# Substitutions in a nanobody against a pentapeptide repeat protein

The target was a pentapeptide repeat-containing protein from Chloroflexota.

Target sequence: MHETDLRGADLNRAFLFNAYLRKADMRGADLYRTNLSEVDLRGTDLRGVDLREADLDKADLDGVKYNERTRWPQGLVHYFTRALLED

Starting nanobody, numbered sequentially rather than by an antibody scheme: QVQLQESGGGLVQAGGSLRLSCAASGSLSKSAAMGWYRQAPGKQRELVAVIWLDITNYADSVKGRFTISRDNAKNTVYLQMDSLRPEDTAVYYCNALGLGWSNPEYWGQGTQVTVSS

The two are predicted to dock like this:
């Protein structure tokens, strides 16, 4: 079953290691400091999700939906925008 | 446990093209951020291009001439370099950022690109 509805879920600091979340709707969920290592997130809707300090090691994010309100782990943001931020 | 192997470097005349490849092996996340840096003799290593998901960022000096892309199924990133100039001469390094809490950074050994006049 795809499209599990987790909109607005409070999963702050949850331990979701190796969970199957493919094509879930997680819009607006709080995943701050959540362990998402090895999670299958393919096709998941992450618009407005807070992923700051989440562990995404070996996670599969192919085909995820995201927007400007999605908050990614800080290390990733710095890696991607390093040169831009230093202007 | 993660290894990055670059290929595709070489000698090319100004105005020419090269395509670099970087294959990741080991336990790197399929959705890791990856990129290319370069270091010319006597200079600091500098960003060339990075890619994550379908989002890209380029150094100003290469915009419009270089294109980064990736094959998620193969965990491979490419750098298509067109309209090459002598100042593009450098060792090009593949780089990847793991998405764990420590955000480990991995580097390839580098591949030489030499652009002759």

Every structure and binding effect described here was computed, not measured.

## Mutant 1: p.Ile55Tyr

In the starting design, which served as the first reference, the binder's CDR2 residue Ile55 rested against target Tyr66 and Phe80. Predicted binding rose after p.Ile55Tyr, and this mutant became the reference.

Tyrosine kept both contacts and added a hydrogen bond to target Trp72, while binder Leu53 reached target Val64. The larger side chain probably fitted this aromatic patch better, although the hydrogen bond's own contribution was unclear.

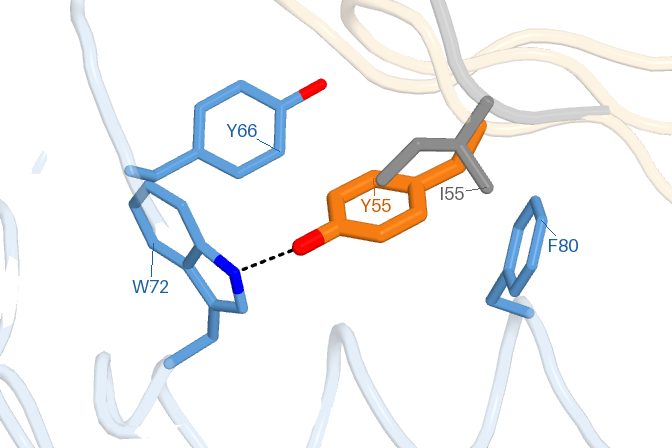
The p.Ile55Tyr site, with the old side chain in gray, the new one in orange, and target Tyr66, Trp72 and Phe80 in blue. Dashes in these pictures mark polar contacts in a single prediction; the text counts only contacts that most of the models share.

## Mutant 2: p.Asn57Ala, p.Gly100Ser and p.Glu105Asp

Three binder residues changed together. Asn57 in CDR2 had touched target Phe80 and Leu84, hydrogen-bonding to the former's backbone. In CDR3, Gly100 had grazed target Asp55 and Asp57, and Glu105 had formed a salt bridge with target Arg82.

Interaction was predicted to be strongly disfavoured, so the reference stood. The mutant could not be placed reliably on the target. The shorter aspartate may have strained the salt bridge, but no single substitution could be blamed.

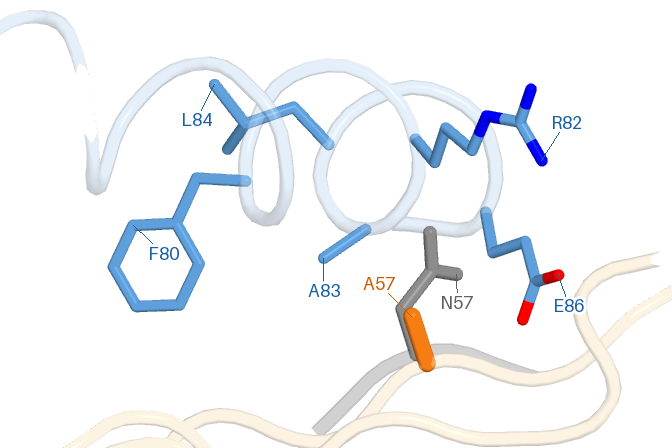
The p.Asn57Ala site with target Phe80, Arg82, Ala83, Leu84 and Glu86.

## Mutant 3: p.Asn95Phe

Binder Asn95, in CDR3, lay against target Tyr79 and hydrogen-bonded to it. The modelled effect of p.Asn95Phe was reduced engagement, and the substitution was dropped.

Phenylalanine still touched that tyrosine but lacked the hydrogen bond, and binder Ala33 lost contact with the same ring. Despite gains elsewhere, a small polar residue seemed to suit this spot better.

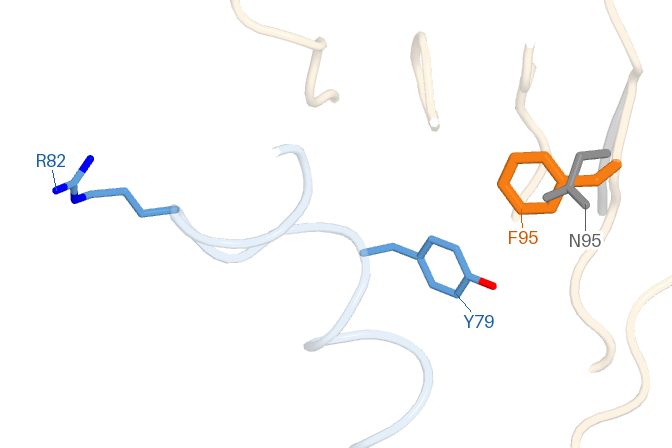
The p.Asn95Phe site with target Tyr79 and Arg82.

## Mutant 4: p.Leu99Trp

In CDR3, binder Leu99 formed backbone-to-backbone hydrogen bonds with target Leu56 and Asp57 and nestled against the former. Computed binding fell sharply after p.Leu99Trp, leaving the reference unchanged.

No dependable bound arrangement emerged. With the backbone held so close to the target, there was plausibly no room for an indole ring.

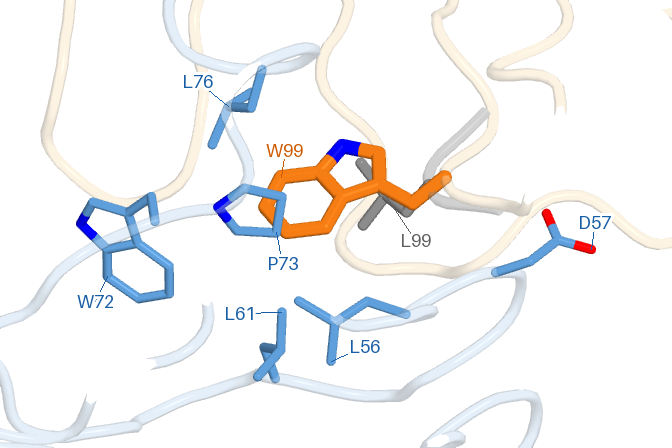
The p.Leu99Trp site with target Leu56, Asp57, Leu61, Trp72, Pro73 and Leu76.

## Mutant 5: p.Ser29Asp, p.Tyr55Phe and p.Trp101Tyr

Binder Ser29, in CDR1, contacted target Lys58 and Ala59, and binder Tyr55 hydrogen-bonded to target Trp72. In CDR3, Trp101 covered target Asn35, Ala54 and Asp55 and bonded to the backbone of target Glu53. With all three replaced, predicted interaction was disfavoured, and none was kept.

The new aspartate sat near the like-charged target Asp57, phenylalanine lost the hydrogen bond, and the new tyrosine only brushed the surface. Any of these could have contributed.

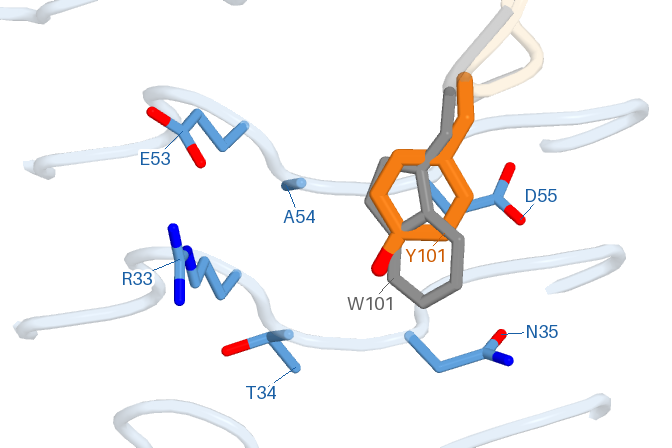
The p.Trp101Tyr site with target Arg33, Thr34, Asn35, Glu53, Ala54 and Asp55.

## Mutant 6: p.Val50Gly

Binder Val50, in CDR2, sat against target Tyr79 and Phe80. The p.Val50Gly substitution reduced computed engagement and was not retained.

Glycine scarcely reached target Phe80, and binder Leu47 lost contact with target Ala83. Removing the side chain probably left a gap beside the two aromatic rings.

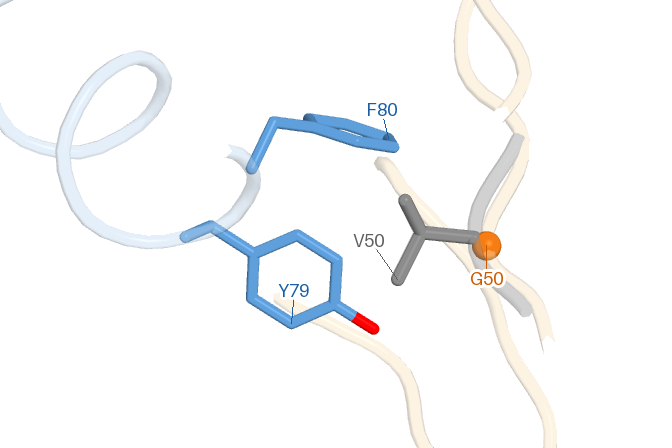
The p.Val50Gly site with target Tyr79 and Phe80.

## Mutant 7: p.Trp52Phe

Binder Trp52, also in CDR2, pressed on target Trp72 and Leu76. Modelled binding moved upward after p.Trp52Phe, which joined p.Ile55Tyr in the reference.

Phenylalanine held both contacts and added target Leu61 and Phe80, while binder Leu99 reached target Leu76. The smaller ring apparently settled more snugly among these hydrophobic residues, suggesting that shape mattered more than size.

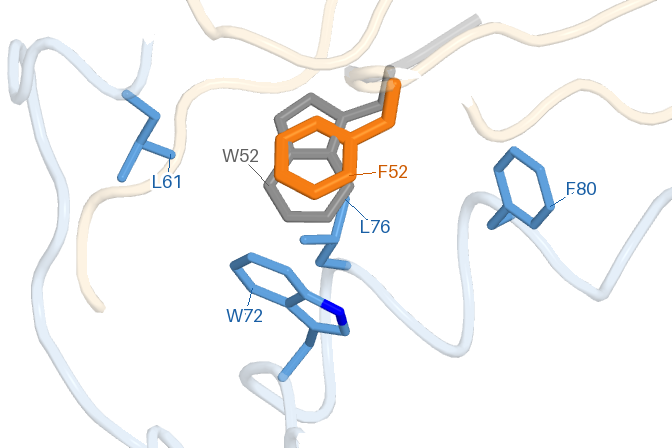
The p.Trp52Phe site with target Leu61, Trp72, Leu76 and Phe80.

## Mutant 8: p.Leu99Arg

Binder Leu99 now touched target Leu56 and Leu76 while keeping its backbone pairing. Under p.Leu99Arg, interaction was predicted to be heavily disfavoured, so leucine stayed.

Arginine made only glancing contact with target Asp57, and the backbone hydrogen bonds disappeared. A long, charged side chain was probably a poor match for the leucine patch, even with an acidic residue nearby.

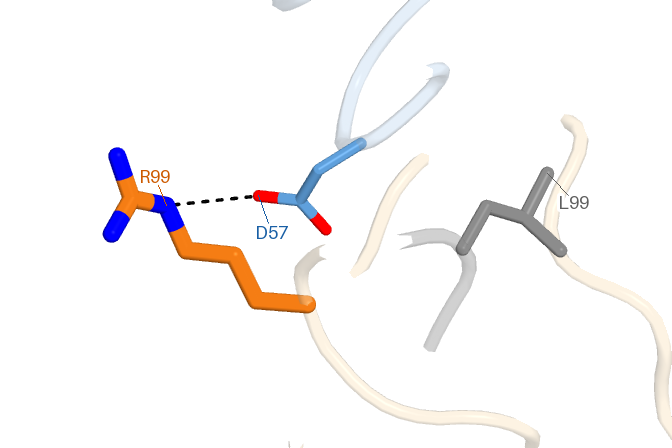
The p.Leu99Arg site with target Asp57, showing the previous binder superimposed on the new pose.

## Mutant 9: p.Gly100Phe

Binder Gly100 lay just within reach of target Asp55 and Asp57. The computed effect of p.Gly100Phe was a large loss of engagement, and the reference was retained.

The ring leaned on target Asp57, while binder Asn57 lost its hydrogen bond to target Phe80. A bulky nonpolar group may have suited this acidic loop poorly, but the contacts did not explain so large a loss.

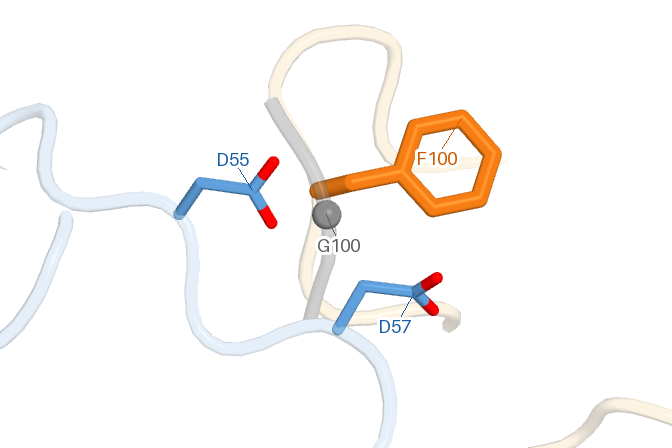
The p.Gly100Phe site with target Asp55 and Asp57.

## Mutant 10: p.Gly100Ala

The same glycine, beside the same two target aspartates, was next changed to alanine. Predicted binding moved neither clearly up nor down, and glycine remained.

Alanine touched target Asp57, while binder Asn103 parted from target Gly75. The position seemed to accept a methyl group far more readily than a ring, though without benefit.

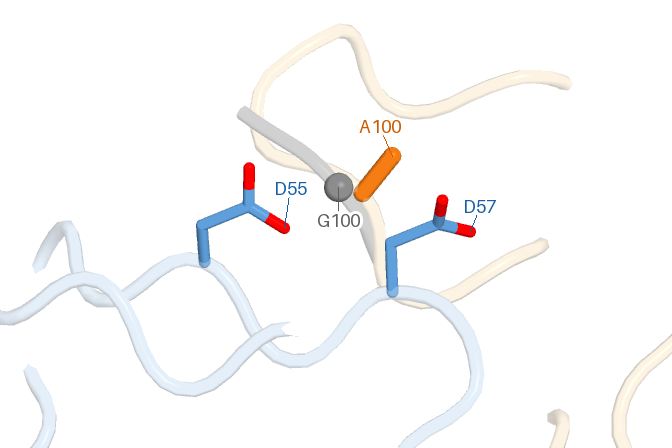
The p.Gly100Ala site with target Asp55 and Asp57.

## Mutant 11: p.Asp54Glu

Binder Asp54, in CDR2, hydrogen-bonded to target Tyr66 through both backbone and side chain. Under p.Asp54Glu, modelled interaction was essentially unaffected, and the reference stood.

Glutamate preserved the backbone bond and traded the side-chain bond for packing against the tyrosine. The aspartate's side-chain bond therefore looked replaceable.

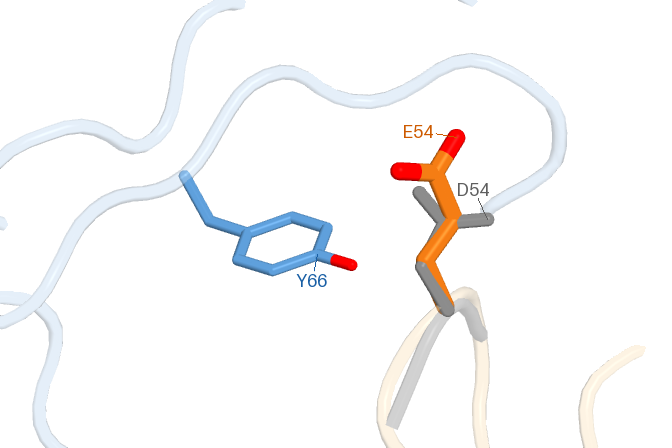
The p.Asp54Glu site with target Tyr66.

## Mutant 12: p.Asn57Val

Binder Asn57 touched target Phe80 and Leu84 and hydrogen-bonded to the former's backbone. Predicted engagement with p.Asn57Val was comparable to that of the reference, which was kept.

Valine gave up the bond but contacted target Phe80, Ala83 and Leu84. Added nonpolar contact may have offset that loss, along with a lost bond from binder Gly35 to target Tyr79 and the approach of binder Asp60 to the like-charged target Asp87.

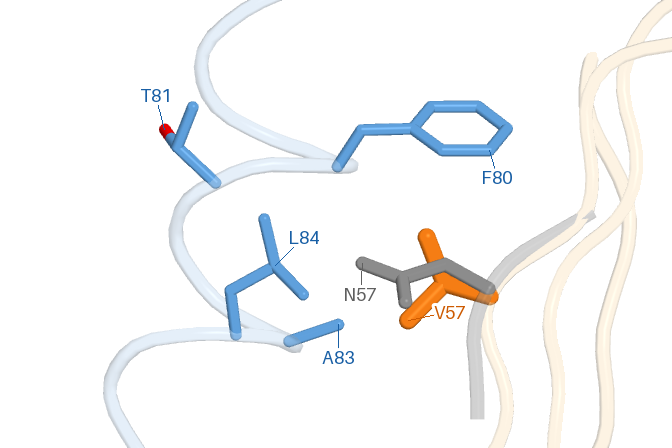
The p.Asn57Val site with target Phe80, Thr81, Ala83 and Leu84.

## Mutant 13: p.Ser29Gly, p.Ala32Ser and p.Tyr55Met

In the binder's CDR1, Ser29 touched target Lys58 and bonded to the backbone of target Ala59, whereas Ala32 had no consistent partner. Binder Tyr55 lay against target Tyr66, Trp72 and Phe80. Computed binding rose after the three substitutions, and all entered the reference.

Glycine only skimmed target Lys58, and the new serine found no stable contact. Methionine retained target Tyr66 and Phe80 without the hydrogen bond to Trp72. Binder Trp101 gained packing against target Glu53, while binder Asp54 lost its side-chain bond. These contacts did not readily explain the improvement, and no substitution could be credited alone.

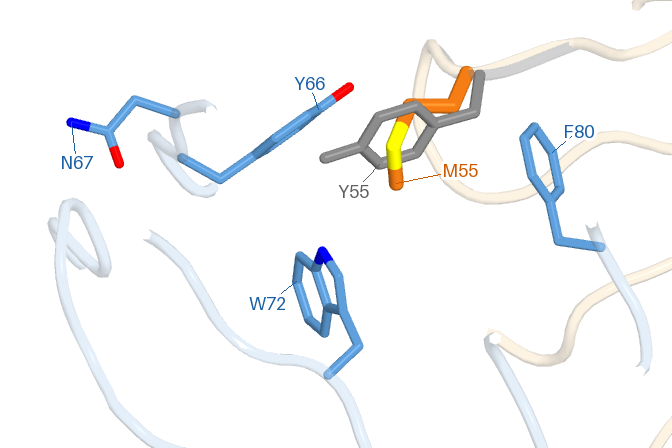
The p.Tyr55Met site with target Tyr66, Asn67, Trp72 and Phe80.

## Mutant 14: p.Leu99Ile

Binder Leu99 still rested on target Leu56 and Leu76. Under p.Leu99Ile, interaction was predicted to be disfavoured, and the substitution was discarded.

Isoleucine kept the backbone pairing and the contact with target Leu76, but touched target Pro73 in place of Leu56. Binder Leu97 also lost contact with target Leu76. Branching closer to the backbone probably spoiled the fit despite similar hydrophobicity.

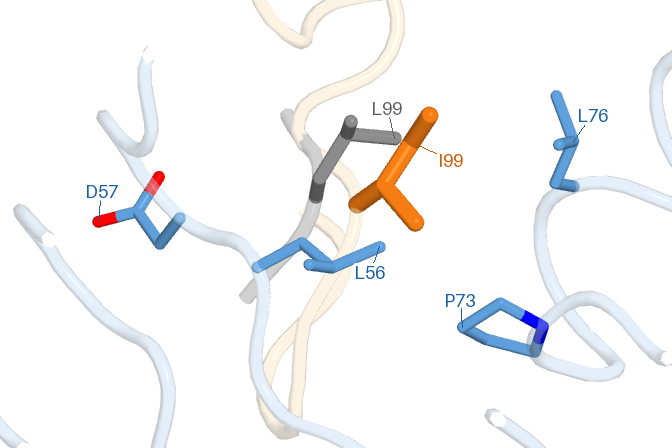
The p.Leu99Ile site with target Leu56, Asp57, Pro73 and Leu76.

## Mutant 15: p.Leu99Ser

Serine next replaced binder Leu99 beside those two target leucines. The modelled effect was reduced engagement, so the reference was unchanged.

The backbone bonds and contact with target Leu56 survived, but target Leu76 was out of reach. Backbone pairing apparently needed the support of a nonpolar side chain that filled the site.

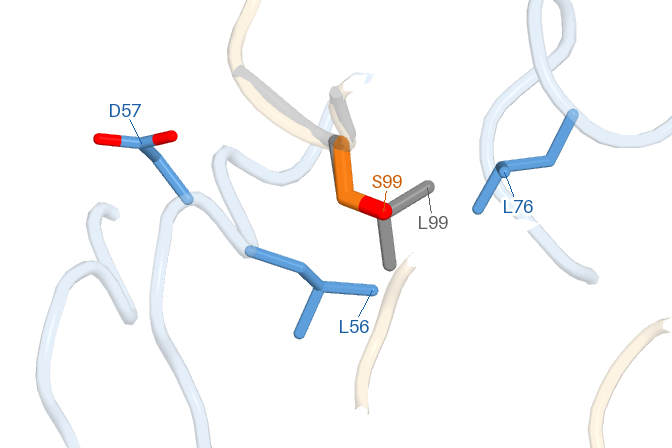
The p.Leu99Ser site with target Leu56, Asp57 and Leu76.

## Mutant 16: p.Leu53Gly

Binder Leu53, in CDR2, was tucked against target Val64, Tyr66 and Trp72. Predicted binding dropped steeply after p.Leu53Gly, and leucine was retained.

Only a faint contact with target Tyr66 remained at that position, and binder Ser31 lost its hydrogen bond to target Leu61. Glycine probably removed a hydrophobic anchor and may also have loosened the loop.

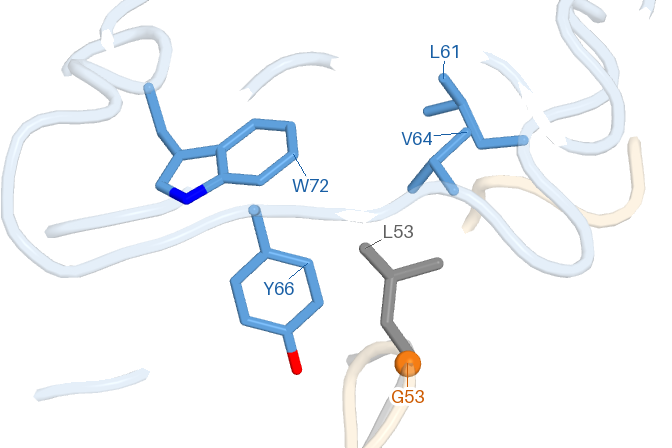
The p.Leu53Gly site with target Leu61, Val64, Tyr66 and Trp72.

## The final design and what the target favoured

The best design was mutant 13, carrying p.Ser29Gly, p.Ala32Ser, p.Trp52Phe and p.Ile55Met relative to the start. Its predicted binding was far better than the starting nanobody's, with moderate confidence in the modelled interface.

Final sequence: QVQLQESGGGLVQAGGSLRLSCAASGSLGKSSAMGWYRQAPGKQRELVAVIFLDMTNYADSVKGRFTISRDNAKNTVYLQMDSLRPEDTAVYYCNALGLGWSNPEYWGQGTQVTVSS

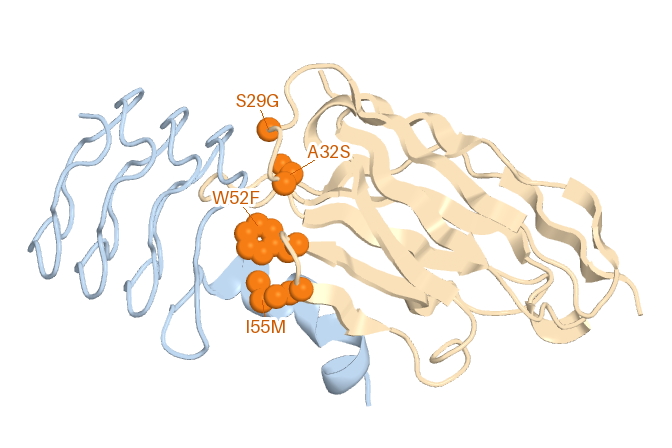
The whole final complex, with the target in pale blue, the binder in pale orange and side chains that differ from the start as orange spheres.

The predictions favoured a closely fitted hydrophobic CDR2 against target Leu61, Tyr66, Trp72, Leu76, Tyr79 and Phe80. On the binder, that meant keeping the nonpolar side chains of Val50 and Leu53 and choosing phenylalanine over tryptophan at 52. At 55, tyrosine outperformed isoleucine, while methionine succeeded as part of a combination.

In CDR3, they favoured Leu99, which combined backbone pairing with a fit that no tested replacement matched, and a small hydrogen-bonding residue at 95 facing target Tyr79. Binder Trp101 and the salt bridge from binder Glu105 to target Arg82 persisted, though neither was tested alone.

Binder positions 54, 57 and 100 tolerated glutamate, valine and alanine, respectively. The changes to avoid, according to the predictions, were glycine at 50 or 53, bulky rings at 95, 99 or 100, and charged, small polar or differently branched side chains at 99.